The binder covered a largely helical surface of a bacterial HigA-family addiction module antidote protein, where acidic side chains bordered hydrophobic patches next to an N-terminal loop. The binder was a nanobody (VHH). All structures and outcomes described here were computed, and none was measured experimentally.

Target sequence: MTDKIMPPVHPGEILKEEFLEPFGITPNKLAVRIGVPSQRIYEILAGKRSISLDTALRLAKFFGTSHTLWLGLQADYEYQLAEDQGLVEHITAQVCPLEAAR

Starting binder sequence: DVQLQASGGGSVQAGGSLRLSCVASQNISSFYLLGWYRQVPGSQRERVALIVRGDADYAGSVEGRFTISRDNAKNSIYLQMNNLKPEDSAVYYCRARSRGTYWGQGTQVTVSS

Co-folded model of the target and the binder:
Amino acid sequence: MTDKIMPPVHPGEILKEEFLEPFGITPNKLAVRIGVPSQRIYEILAGKRSISLDTALRLAKFFGTSHTLWLGLQADYEYQLAEDQGLVEHITAQVCPLEAAR
Amino acid sequence: DVQLQASGGGSVQAGGSLRLSCVASQNISSFYLLGWYRQVPGSQRERVALIVRGDADYAGSVEGRFTISRDNAKNSIYLQMNNLKPEDSAVYYCRARSRGTYWGQGTQVTVSS
């Protein structure tokens, strides 16, 4: 079991630390520049809101990344959270693989 | 606790090439962010190149000249730097990120005009 002291990394943390802070971009400036309500940005940065496709497309355009960078970070976060909560183990015990189910 | 060991820096003439390497102490497939940053004295570290879930992302100043890659079997990430310019001179740091964030010790790149 890996060390559970540290929670999974929310994509908002990546946005803050790798994309906003190094360039001095405030959450309000980002919201204006990508055309979304500032509350959406603050909630993403606080880890309280997922990155939707709409947000991923806007971030990708603004920062020059792919949209799959943002969606993938969100999916990875959700998987690791599910792992920590025991959901992955539960589902693995419940669902038989197609090969084994033949 | 992951350790990253960066190497491959050196001095080259403008237009030359270098390949930086960074070896991790554990399997790099467990990290969602792998990358290279650089820093000149008195400035903040700046992003040079990232791999996030297989997508490569480059700073505009290096796009087309630098290529980031990884070799999961060797637990290594690389930065191939072509057509180097004097403004590329910096200490280059590799980075890996999962639930924690890890930095290499840096390797100096010096490009003479």

In the starting complex, binder R95 and R97 in CDR3 faced an acidic cluster formed by target E13, E17 and E18, while binder R99 linked the target's N-terminal loop to its D84. CDR1 lay against target V9, I14 and L73, among others, and CDR2 covered the target stretch from T65 to D76. Each trial introduced mutations into the best binder so far, called the parent sequence, and was compared with it.

Trial 1 tested R99F, which was predicted to weaken binding. The arginine had hydrogen-bonded to the backbone of target M6, rested against P8 and formed a salt bridge with D84. Phenylalanine can supply neither polar interaction, which may account for the result, but the variant could not be placed reliably on the target. It was discarded.

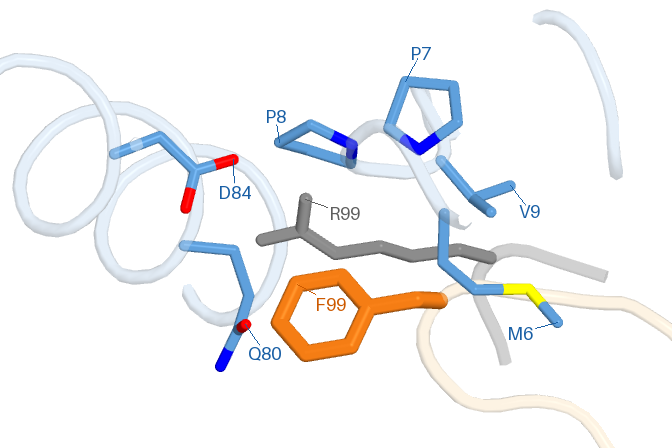
R99F near target M6, P8 and D84, with the old side chain in gray, the new one in orange and target residues in blue. Each close-up shows one of several predicted models, with close polar atoms joined by dashes; the discussion ignores those that don't recur across predictions.

In trial 2, Y32V+R99W underperformed in silico and was dropped. Binder Y32 in CDR1 had spanned target V9, L73, D76 and Q80. Valine has a much shorter reach, and tryptophan at position 99 lacks the charge to pair with target D84. The modelled complex was too uncertain to reveal new contacts, and either mutation could have contributed.

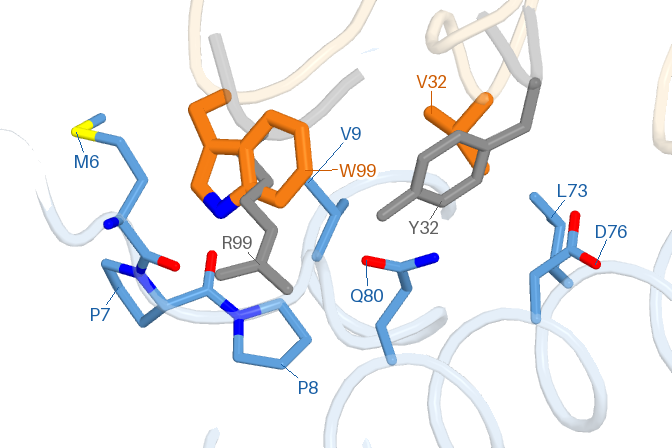
Y32V+R99W, shown with target M6, P8, V9, L73, D76 and Q80.

L50I+R97S, in trial 3, was predicted to be tolerated but brought no gain, so the parent sequence stood. Serine gave up the arginine's salt bridges to target E13, E17 and E18, and binder position 50 exchanged a glancing contact with target F19 for one with L69. Binder R99 gained a salt bridge to target E83, which may have offered some compensation.

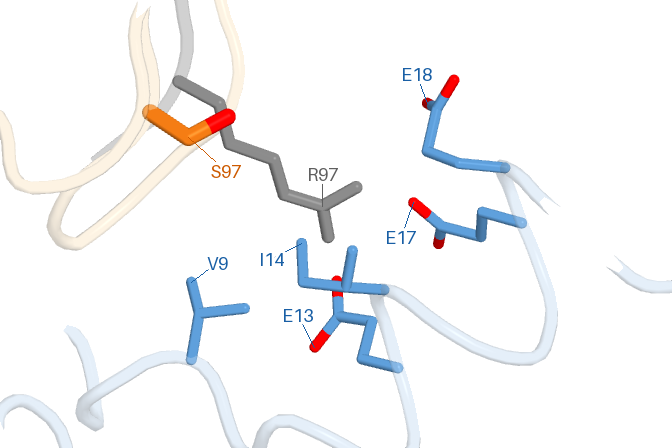
R97S beside target E13, I14, E17 and E18.

Trial 4 combined Y32I+V52F+S98V and left predicted binding essentially unchanged. Binder I32 kept only the packing against target V9, while F52 in CDR2 added target G72 to the existing L69 and L73 contacts. Binder position 98 still only grazed target V9. Gains and losses may have cancelled, and none of the mutations was retained.

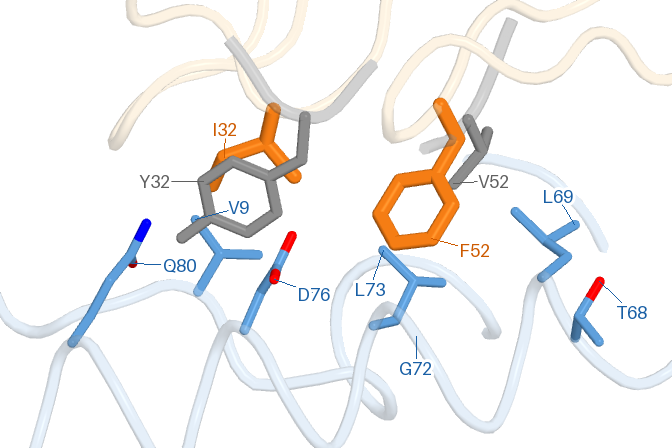
Y32I+V52F with target V9, L69, G72, L73, D76 and Q80.

The predicted effect of V52L+R97N in trial 5 was neutral, and the parent sequence was kept. Binder L52 contacted target L69 but no longer L73, and N97 merely brushed target V9 and I14. As in trial 3, the salt bridges of binder R97 were lost without a net penalty, and binder R99 picked up target E83.

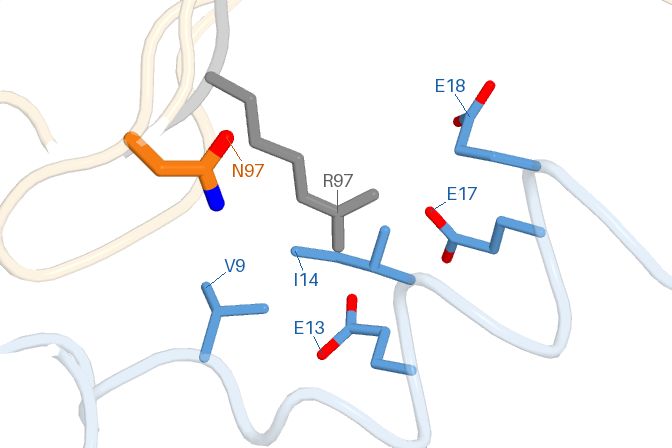
R97N next to target V9, E13, I14, E17 and E18.

In trial 6, Y32L+S98L was predicted to improve binding, and the variant became the parent sequence. Binder L32 retained only target V9 from the tyrosine's contacts, whereas L98 in CDR3 reached target D3. Elsewhere, binder R47 and L50 engaged target E18, and binder R53 met target L73. These changes suggested a favorable resettling of the interface, although neither mutation could be credited alone.

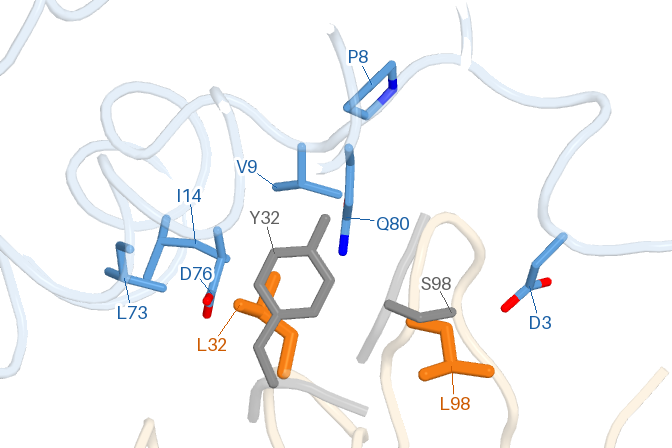
Y32L+S98L among target D3, V9, L73, D76 and Q80.

Trial 7 introduced R99W alone, and it was predicted to be severely damaging. The arginine had lain along target D3, M6 and P8 while bonding to the M6 backbone and D84. No dependable binding geometry emerged for the variant, which was rejected. As with phenylalanine, a rigid, neutral ring seemed a poor substitute for a flexible, charged side chain.

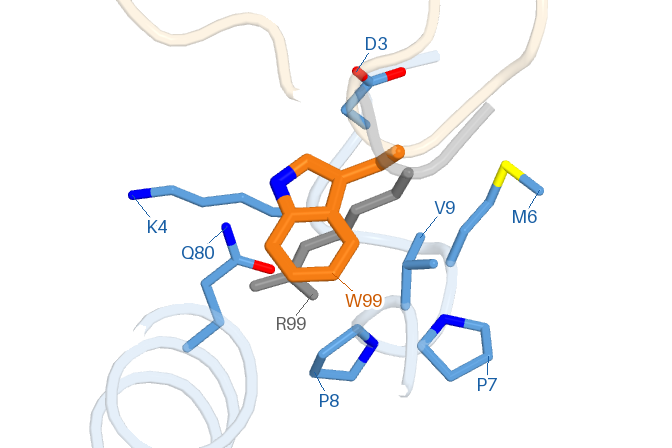
R99W laid onto the earlier design's pose, near target D3, M6 and P8.

L33F+R53Q underperformed by a wide margin in silico in trial 8 and was not kept. Binder L33 had contacted target E18, and binder R53 had covered target G72 and L73 while pairing with D76. Crowding at position 33 and loss of charge at position 53 were both plausible causes, but the variant's placement was too uncertain to distinguish them.

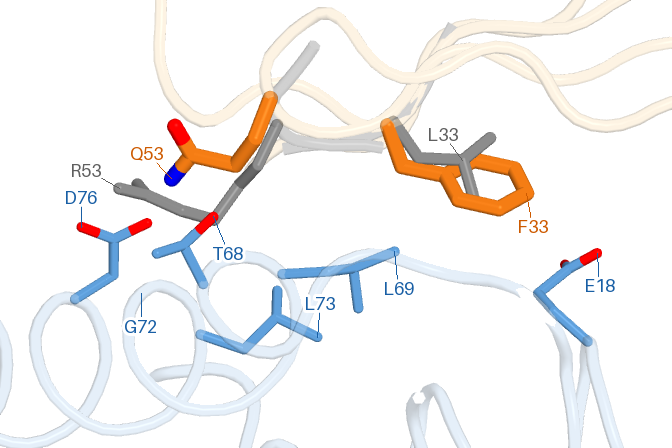
L33F+R53Q laid onto the earlier design's pose, with target E18, G72, L73 and D76.

Trial 9 made the CDR2 mutation D55E, which was predicted to strengthen binding and was carried forward. Glutamate preserved the hydrogen bonds to the side chain and backbone of target S66, kept the L69 contact and added packing against S66. Its extra methylene probably let the carboxylate sit more comfortably at the start of this target helix. Binder R47 also gained target P22, while binder L98 lost target D3.

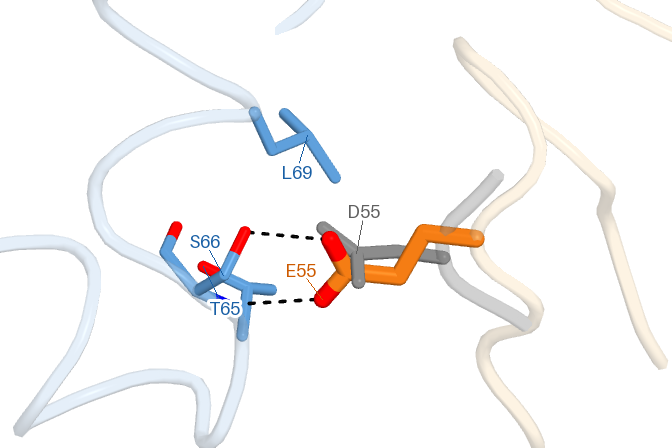
D55E beside target T65, S66 and L69.

For Q26F+R95Y in trial 10, the predicted effect was negative, and the pair was discarded. Binder position 26 in CDR1 made no persistent target contact with either side chain. Binder Y95 hydrogen-bonded to and lay against target E18, replacing the arginine's salt bridges with E17 and E18. Lost charge complementarity was the likelier explanation, though R95Y was not tested alone.

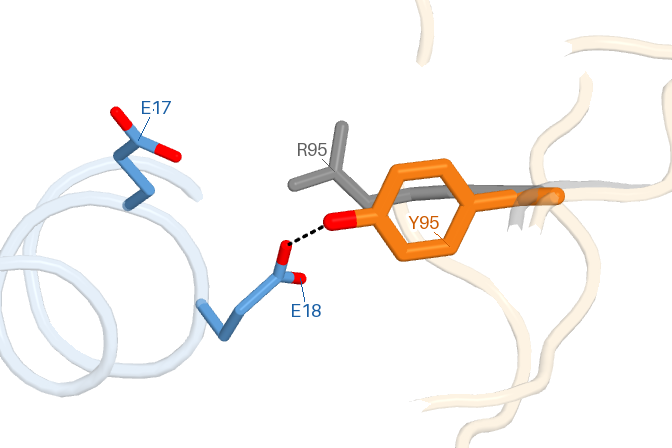
R95Y facing target E17 and E18.

In trial 11, R99K was predicted to impair binding greatly and was rejected. Lysine kept the salt bridge with target D84 and some contact with M6, but lost the M6 backbone hydrogen bond and the packing against P7 and P8. Positive charge alone therefore appeared insufficient. Arginine's broad guanidinium group was probably needed to engage the loop and D84 together.

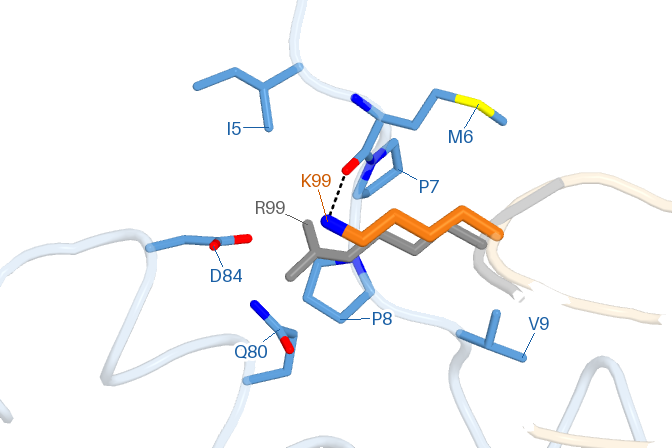
R99K with target M6, P7, P8 and D84.

D57N+T101I, tested in trial 12, outperformed the parent sequence in silico and replaced it. Binder D57 had only skimmed target F19, F63 and T65, whereas N57 hydrogen-bonded to the F63 backbone, plausibly because an amide can donate a hydrogen bond and a carboxylate cannot. Binder I101 came into light contact with target E17, and binder L50 gained target F19. The separate contributions of the mutations remained unresolved.

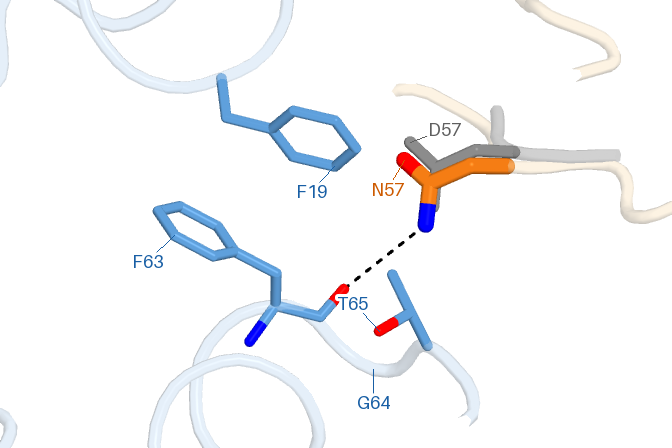
D57N near target F19, F63 and T65.

Trial 13 tested V52I+A56T+G100L, which made no appreciable difference to predicted binding and was not adopted. Binder I52 covered target L69 and L73 as valine had, and position 56 remained without a stable partner. Binder L100 turned a marginal contact with target M6 into proper packing, but binder L32 lost target L73.

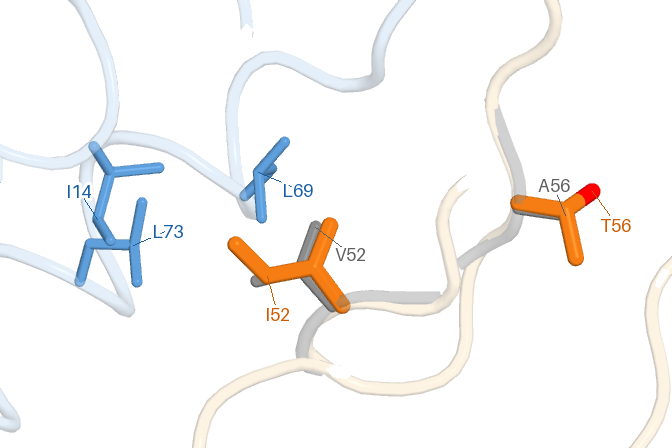
V52I+A56T, shown with target I14, L69 and L73.

In trial 14, N57E+R97K+I101V was predicted to weaken binding markedly and was dropped. Binder E57 leaned on target F19 but lost the hydrogen bond to F63. Binder K97 kept the salt bridge with target E13 but not E17, and V101 had no lasting contact. Since other replacements of R97 had been tolerated in earlier backgrounds, the change at position 57 was a reasonable, though unproven, suspect.

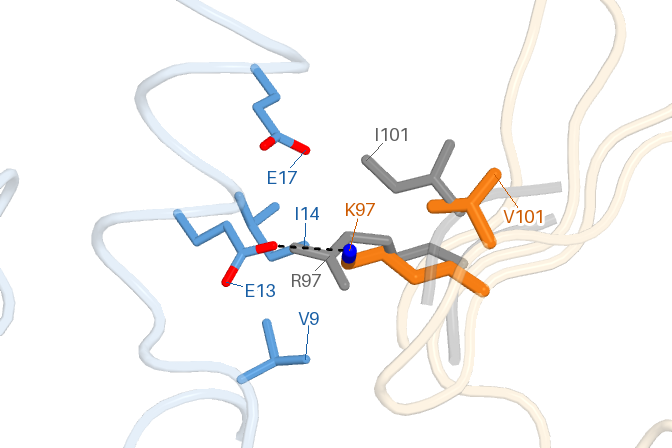
R97K+I101V alongside target V9, E13, I14 and E17.

A56T+G100L, in trial 15, was predicted to be tolerated without benefit, leaving the parent sequence in place. Binder L100 packed against target D3 and M6, and the backbones of binder R99 and L100 hydrogen-bonded to D3. Binder T56 again found no partner, and V52 lost target L73. The added contacts with the target's N-terminus thus brought no net predicted gain.

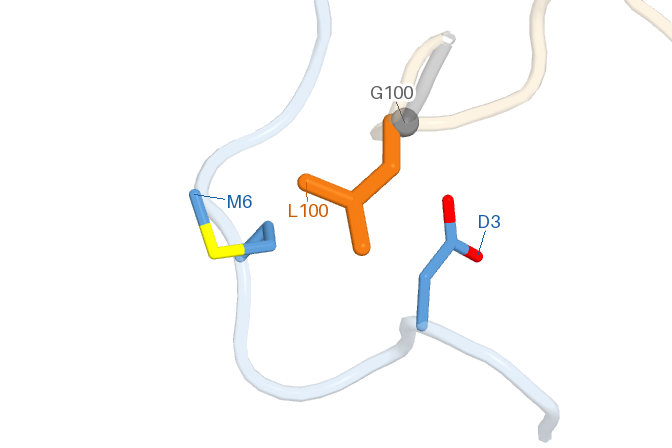
G100L next to target D3 and M6.

Trial 16 tested L33A+A56T+G100L, which was predicted to be advantageous and became the parent sequence. Alanine gave up the packing of binder L33 against target I14 and E18, while L100 again engaged target D3 and M6, and T56 stayed free. Binder R99 added a hydrogen bond to the backbone of target K4. Comparison with trial 15 attributed the improvement to L33A in this background. Its lost contacts did not explain the gain, but a smaller side chain may have let neighboring residues settle better.

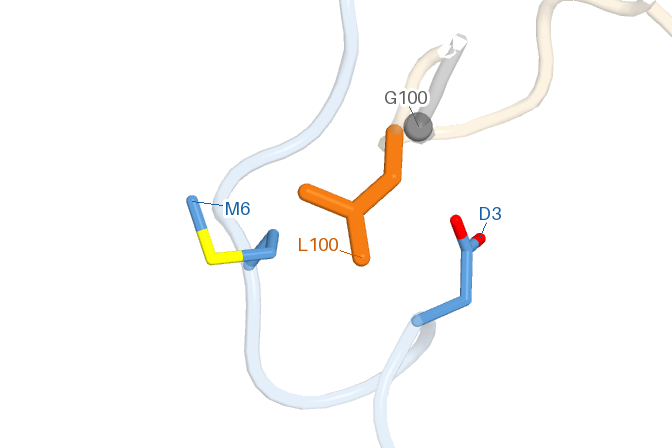
G100L, shown with target D3 and M6.

The predicted effect of L98I+R99L in trial 17 was strongly negative, and the variant was rejected. Binder I98 lost target D3 and only grazed V9. Binder L99 retained packing against target M6 but none of the arginine's polar links to D3, K4, M6 or D84. This matched the earlier results at position 99, although L98I may have added to the loss.

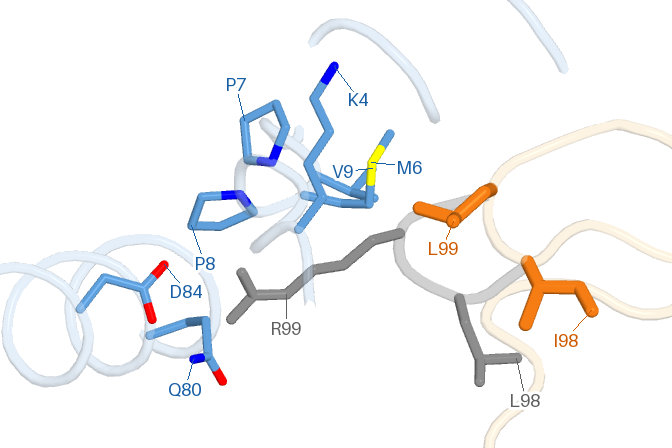
L98I+R99L among target K4, M6, P8, V9 and D84.

In trial 18, E55N+R95D was predicted to be highly damaging and was discarded. Binder E55 had hydrogen-bonded to target S66, and binder R95 had paired with target E17 and E18. The variant yielded no trustworthy complex. An aspartate facing those glutamates would be expected to repel them, but the role of E55N could not be separated.

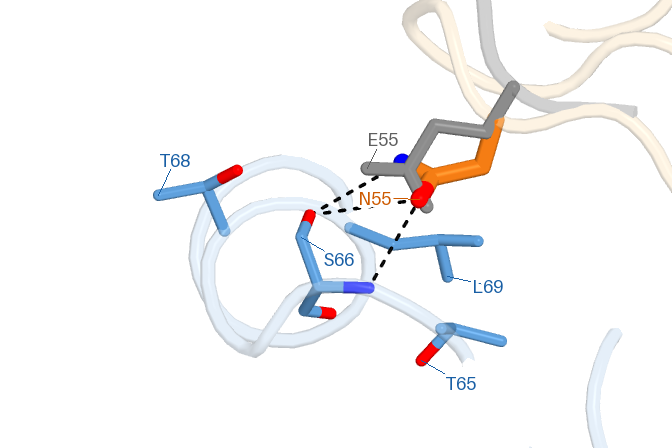
E55N beside target T65, S66, T68 and L69.

Trial 19 combined L32F+R53H+Y58F, which underperformed in silico and was not retained. Binder F32 added target Q80 to its V9 contact, and binder position 58 stayed at the fringe of target F23. Binder H53 preserved packing against target L69, G72 and L73 but replaced the D76 salt bridge with a hydrogen bond. Because histidine is mostly neutral, the lost charge pair was a plausible cause, though it was not isolated.

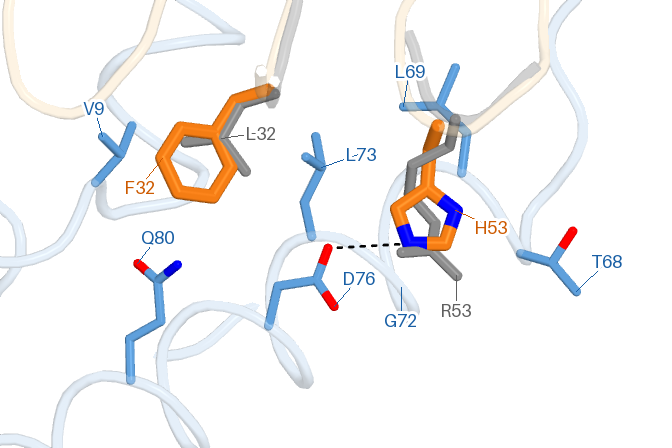
L32F+R53H with target V9, L69, G72, L73, D76 and Q80.

The best design overall came from trial 16 and carried Y32L+L33A+D55E+A56T+D57N+S98L+G100L+T101I. It far outperformed the starting binder in silico, and its interface was predicted with confidence.

Final binder sequence: DVQLQASGGGSVQAGGSLRLSCVASQNISSFLALGWYRQVPGSQRERVALIVRGETNYAGSVEGRFTISRDNAKNSIYLQMNNLKPEDSAVYYCRARLRLIYWGQGTQVTVSS

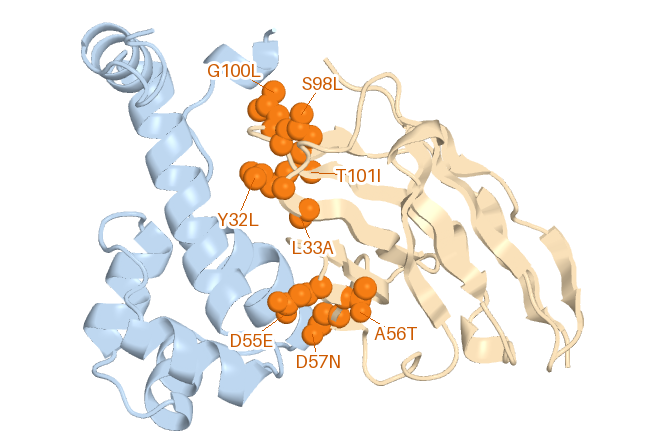
The whole final complex, with the target in pale blue, the binder in pale orange and side chains that differ from the start as orange spheres.

Overall, the predictions favored a binder that met this target's acidic groups with well-placed arginines. Binder R99, joining the target's N-terminal loop to D84, was the clearest requirement, as even lysine could not replace it. Binder R95 against target E17 and E18, and binder R53 against target D76, also appeared important, although that evidence came from combined mutations. Binder R97 was more dispensable despite its salt bridges. The binder's framework residues Y37 and R47 also held target E18 but were never varied.

Around these charges, the predictions favored aliphatic side chains at binder position 32 against target V9, at 52 against L69 and L73, and at 98 against D3, with leucine tolerated at 100 against M6. They also favored a small residue at binder position 33, glutamate at 55 to accept hydrogen bonds from target S66, and asparagine at 57 together with isoleucine at 101. The changes to avoid were any tested replacement of binder R99, loss or reversal of charge at positions 53 and 95 and, less certainly, a bulky ring at 33 or glutamate at 57.